Designing a minibinder for a plant peptidyl-prolyl isomerase

The target is a peptidyl-prolyl cis-trans isomerase from Mesangiospermae.

Target sequence: MGKDSKAKDSGAKGKGKQAAGGSEDGASKGKGKGGKGDGLGTCTYVKARHILCEKQSKINEAYKKLQEGWLDSGDKVPPAEFAKVAAAYSECPSGKKGGDLGWFPRGKMAGPFQEVAFNTPVGVTSAPFKSTHGYHIILSEGRKN

Starting binder sequence: SKEEMEERFLFHEPDGMSDKDLRAGIRAAEALLSDPESAAELDDIDRRFFRRALRLMRRALAR

All structures and outcomes described here are computational predictions about the interface, not measurements.

Round 1. The starting binder is our first baseline, meaning the best design so far, and it receives G16→A and D46→E. G16, in a loop, has no stable contact with the target, while D46 in helix 4 rests against target P93 and forms a salt bridge with target K96. The pair is predicted to leave binding essentially unchanged, so the baseline stays. A16 grazes target A110, and E46 keeps both partners, suggesting that this site accepts an acid of either length.

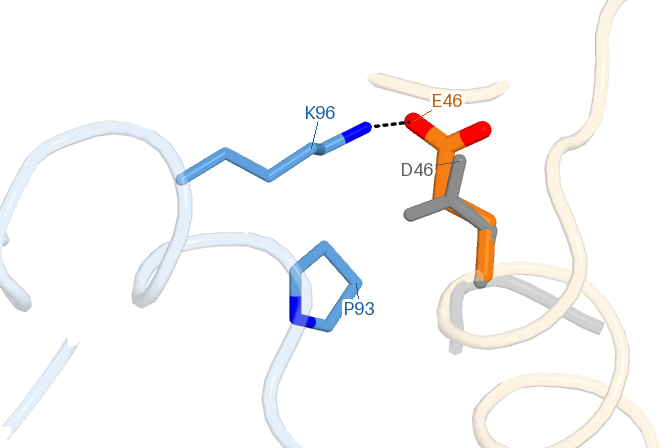
D46→E, with the old side chain in gray, the new one in orange, and target P93 and K96 in blue. Each close-up shows one of several predicted models, with close polar atoms joined by dashes; the text goes by what most predictions agree on, which may be fewer bonds.

Round 2. The replacement F9→Q alters a helix 1 residue whose backbone hydrogen-bonds to target H133. It is predicted to impair binding severely and is dropped. The variant cannot be placed reliably on the target. Glutamine offers the same backbone groups as phenylalanine, so the original contact does not explain the loss.

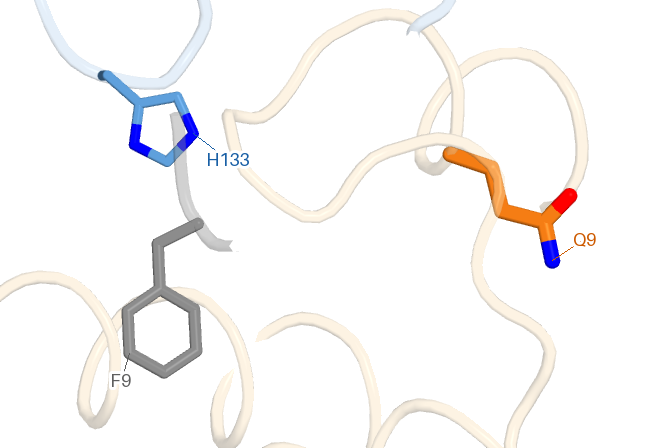
F9→Q near target H133, with the variant laid onto the baseline's pose.

Round 3. L10→Y in helix 1 is paired with R48→V in helix 4. L10 nestles against target H50 and L101, whereas R48 has no regular partner. Together they are predicted to impair binding, and neither is kept. The binder's placement becomes uncertain. Tyrosine may be too bulky for the leucine's site, though an effect of losing the arginine cannot be excluded.

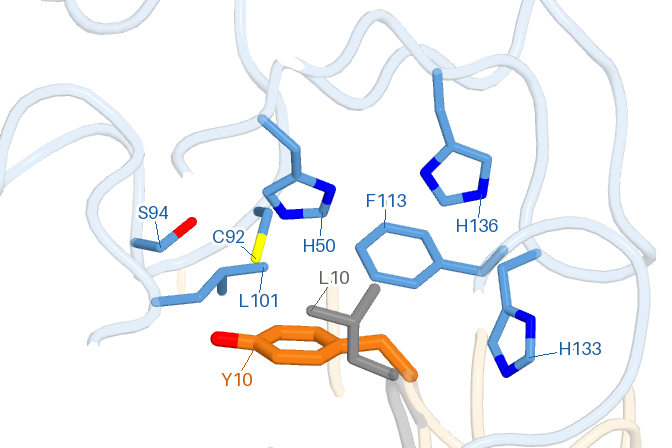
L10→Y among target residues including H50, L101, F113 and H133.

Round 4. This round combines F11→I and D43→Q. F11, in helix 1, lies on a largely hydrophobic target patch of L101, F104, K108, M109 and F113, and loop residue D43 forms a salt bridge with target K96. The combination is predicted to impair binding greatly, and the baseline stands. No dependable arrangement of the complex emerges. Isoleucine lacks the broad ring and glutamine lacks the charge, so either could be responsible.

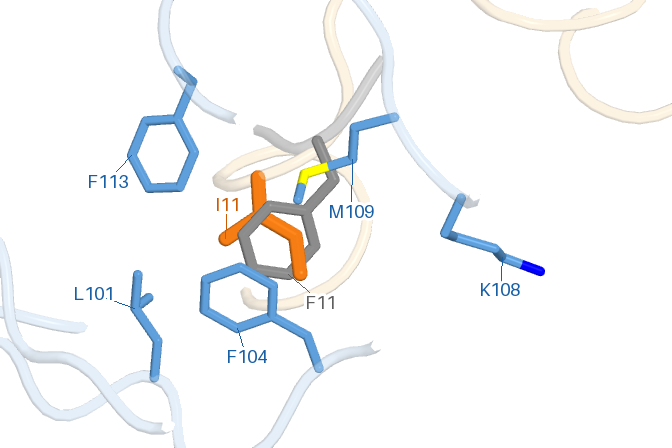
F11→I with target L101, F104, K108, M109 and F113.

Round 5. Helix 4 takes F49→V and R52→K. F49 sits against target L52, C92 and P93, while R52 pairs with target E54 and hydrogen-bonds to the backbone of target H133. These replacements are predicted to impair binding sharply and are discarded. The new contacts are too uncertain to read. Valine probably falls short of the ring's reach and is less comfortable in a helix, and lysine offers fewer hydrogen-bonding options than arginine.

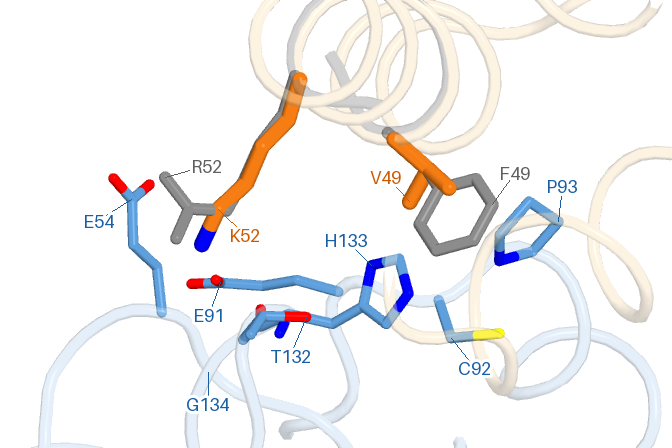
F49→V and R52→K near target E54, C92, P93 and H133, with the variant laid onto the baseline's pose.

Round 6. F9→A is tried with D46→E, changing the residue whose backbone bonds to target H133 and the acid beside target P93 and K96. Predicted binding is about the same, and the baseline is retained. A9 preserves the backbone bond, and E46 the salt bridge. The ring at position 9 therefore looks dispensable, at least alongside E46, which hints that the trouble in round 2 is particular to glutamine.

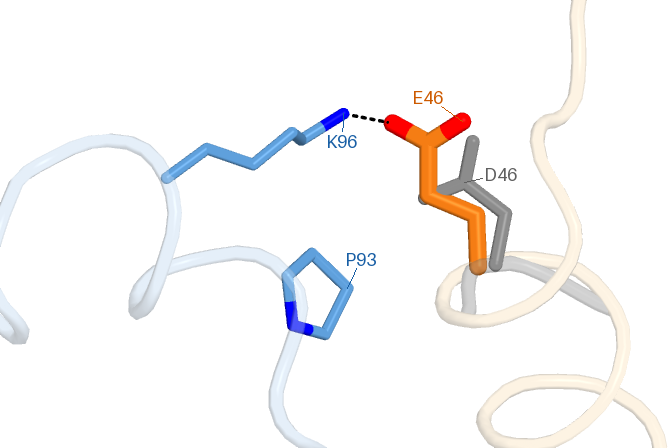
D46→E beside target P93 and K96, with the old binder laid onto the new pose.

Round 7. E7→R reverses the charge of a helix 1 residue that forms a salt bridge with target K108. The replacement is predicted to improve binding and enters the baseline. R7 hydrogen-bonds to the backbone of target L101 and W103. Arginine is long and rich in hydrogen-bond donors suited to backbone carbonyls, and these bonds seem to be worth more than the salt bridge they replace.

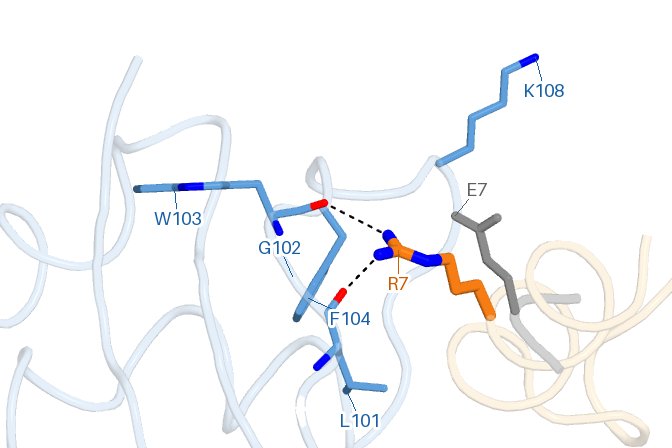
E7→R with target L101, W103, F104 and K108.

Round 8. G16→A is now combined with F49→Y. In the current baseline, G16 only brushes target M109, and F49 lies against target L52, C92 and P93. The result is predicted to improve binding, so both replacements are carried forward. Each keeps the same partners, while binder L10 gains contact with target F113 and binder E13 with target G111. The binder may settle a little differently, but this round alone cannot say which replacement matters.

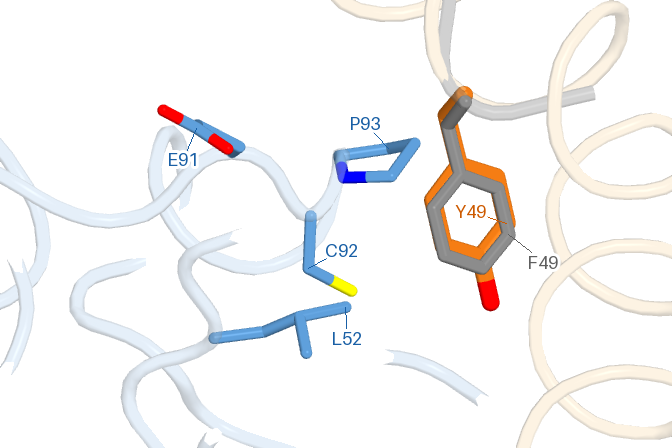
F49→Y beside target L52, E91, C92 and P93.

Round 9. Y49→F removes the hydroxyl from the ring facing target L52, C92 and P93, leaving A16 in place. This reversal is predicted to impair binding, and Y49 stays. Phenylalanine touches the same residues, but binder L10 loses its contact with target F113 and its backbone bond to target H133, even as binder R48 gains a salt bridge to target E54. The comparison isolates a benefit of the hydroxyl, perhaps through how it seats the binder.

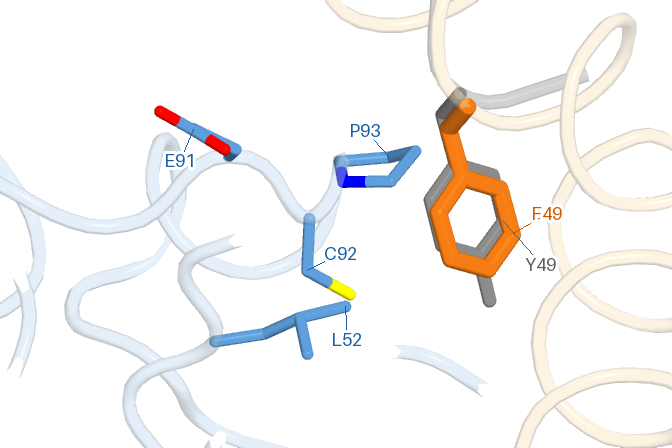
Y49→F beside target L52, E91, C92 and P93.

Round 10. F11→Y comes with D46→E. At this stage F11 contacts target F104 and F113, and D46 pairs with target K96. The variant is predicted to impair binding heavily and is set aside. Y11 meets target F104 and M109 but not F113, E46 adds contact with target P93, and binder H12 loses its backbone bond to target H133. Since E46 is tolerated in rounds 1 and 6, the likelier cause is a polar hydroxyl entering a hydrophobic patch.

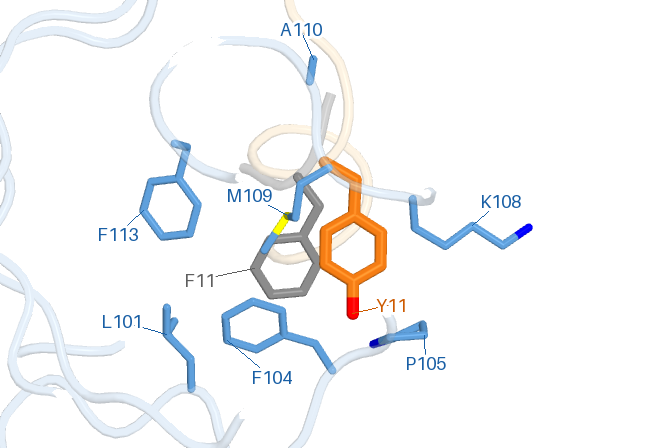
F11→Y among target residues including F104, M109 and F113.

Round 11. L56→H changes a helix 4 residue that just skims target T132. It is predicted to impair binding, so leucine remains. H56 presses against T132 and hydrogen-bonds to its backbone, but binder L10 and H12 both lose their backbone bonds to target H133. The local gain apparently comes at the cost of more valuable bonds nearby, which is why a new contact should be judged with the whole interface in mind.

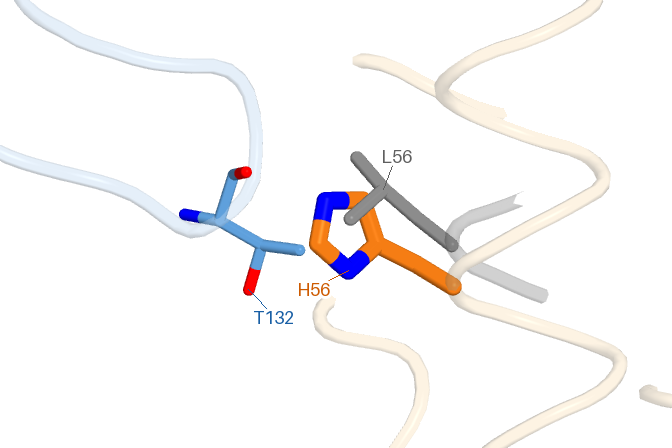
L56→H next to target T132.

Round 12. The replacements are K2→Y and A16→S. K2, in helix 1, sits near the like charge of target K96, and A16 lightly touches target M109. Jointly they are predicted to impair binding by a wide margin, and the baseline holds. Y2 rests on target P93 and S16 against M109, while binder E13 loses its contact with target G111 and its bond to the backbone of target T132. A disturbed loop may outweigh the relief of charge repulsion, but the contacts do not readily explain so large a loss.

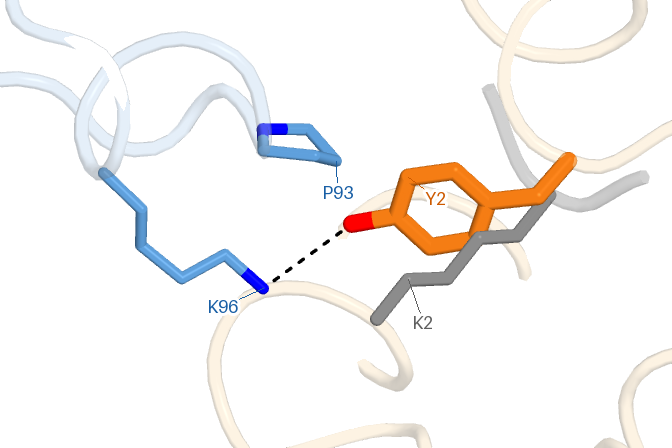
K2→Y near target P93 and K96.

Round 13. I26→V accompanies R52→K. I26, in helix 2, makes no lasting contact with the target, and R52 forms a salt bridge with target E54. This pairing is predicted to impair binding and is not adopted. V26 still has no partner, and K52 bonds to the backbone of target H133 but gives up E54. Positive charge alone may be insufficient at position 52, although valine could also unsettle the binder's own fold.

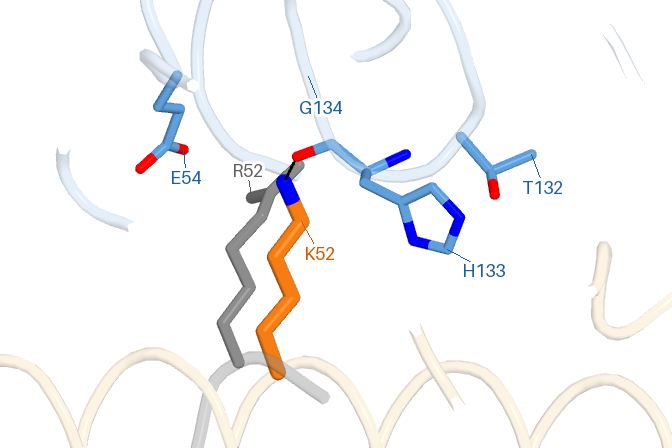
R52→K with target E54, T132, H133 and G134.

Round 14. L10→Q puts a polar side chain where leucine contacts target H50, L101 and F113 and bonds through its backbone to target H133. On its own, it is predicted to impair binding severely, and L10 is kept. Q10 retains only the L101 contact, and binder R7 loses its bonds to the backbone of target L101 and W103. Leucine appears to be a hydrophobic anchor that also holds its neighbors in position.

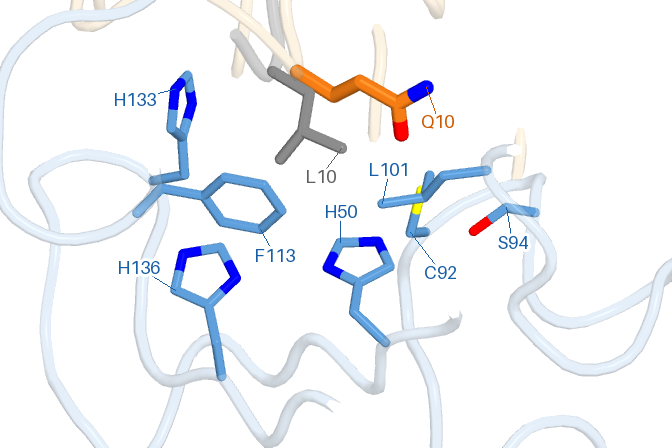
L10→Q among target residues including H50, L101, F113 and H133.

Round 15. H12→Q is made together with D46→E. Loop residue H12 bonds through its backbone to target H133, and D46 pairs with target K96. The two are predicted to improve binding and join the baseline. Q12 keeps the backbone bond, and E46 keeps the salt bridge while also reaching target P93, although binder F9 and E13 lose some contacts. The longer acid may help, but its earlier appearances bring no gain, so glutamine or the combination could be what counts.

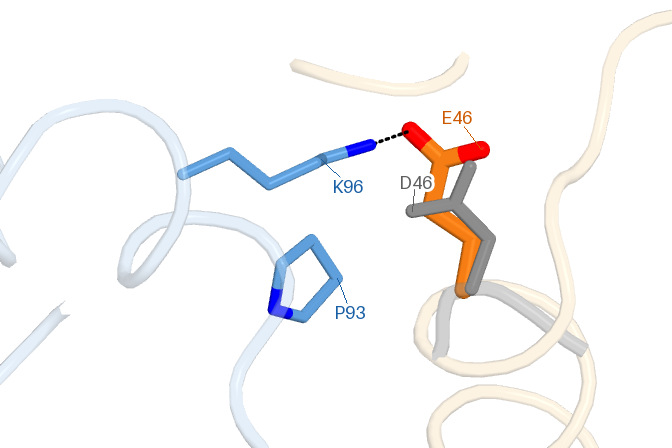
D46→E beside target P93 and K96.

Round 16. P14→Y is coupled with Y49→N. Loop residue P14 makes glancing contact with target T132, and Y49 covers target L52, C92 and P93. The replacements are predicted to impair binding greatly, and both are dropped. The binder has no reliable position on the target. Asparagine probably cannot cover the ring's surface, echoing valine in round 5, and removing proline may also loosen the loop.

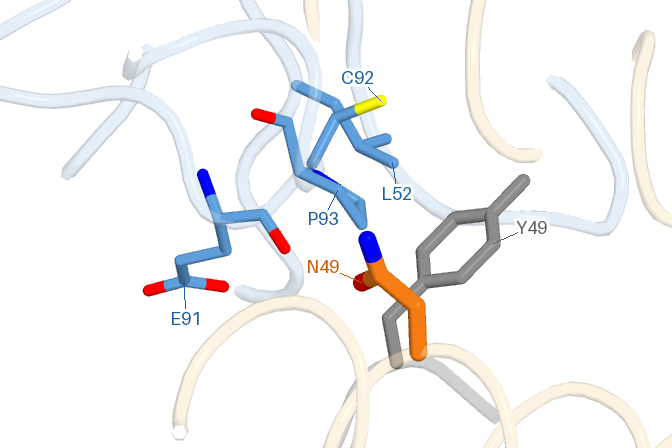
Y49→N near target L52, C92 and P93, with the variant laid onto the baseline's pose.

Round 17. E6→G is tested with E46→D. E6, in helix 1, lies along target C92 and P93 and hydrogen-bonds to the backbone of target S94, while E46 contacts target P93 and K96. Shortening both is predicted to impair binding, leaving the baseline as it is. G6 has no persistent contact, and D46 keeps the salt bridge but loses P93. Reduced coverage of that proline is a plausible cause, as is glycine's tendency to weaken helices.

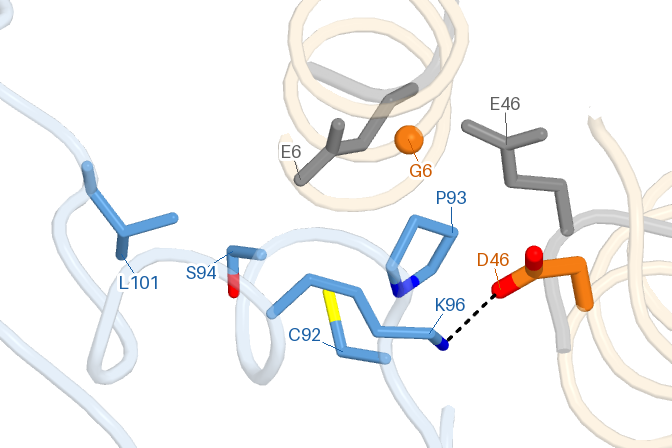
E6→G and E46→D with target C92, P93, S94 and K96.

The best design overall comes from round 15 and carries E7→R, H12→Q, G16→A, D46→E and F49→Y. Together these are predicted to improve binding greatly over the start, and the interface is modelled with confidence.

Final binder sequence: SKEEMERRFLFQEPDAMSDKDLRAGIRAAEALLSDPESAAELDDIERRYFRRALRLMRRALAR

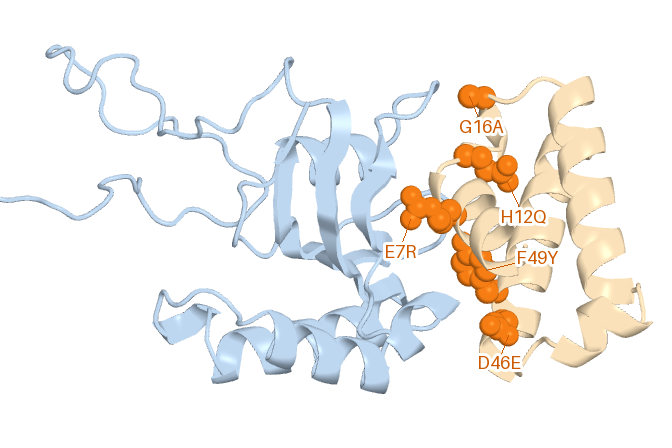
The whole final complex, with the target in pale blue, the binder in pale orange, and side chains that differ from the start as orange spheres.

The predictions favor a binder that engages this target through helix 1, helix 4 and their adjoining loops. Helix 1 does best with leucine at position 10 against target H50 and L101, and phenylalanine at 11 against target F104 and F113. Beside these hydrophobic anchors, binder R7 bonds to the target backbone at L101 and W103, and binder E6 does so at S94. Binder positions 9, 10 and 12 hold target H133 through their own backbone, so their placement appears to matter along with their side chains.

On helix 4, the favored residues are an aromatic at 49, preferably tyrosine, over target L52, C92 and P93, and arginine at 52 facing target E54. Acids at binder positions 43 and 46 complement target K96.

The predictions argue against glutamine at 9 or 10 and histidine at 56. With less certainty, because these replacements come in pairs, they also disfavor tyrosine at 10 or 11, isoleucine at 11, small side chains at 49, lysine at 52 and glycine at 6. More broadly, they discourage adding a contact at the expense of the hydrophobic anchors or the backbone bonds to target H133.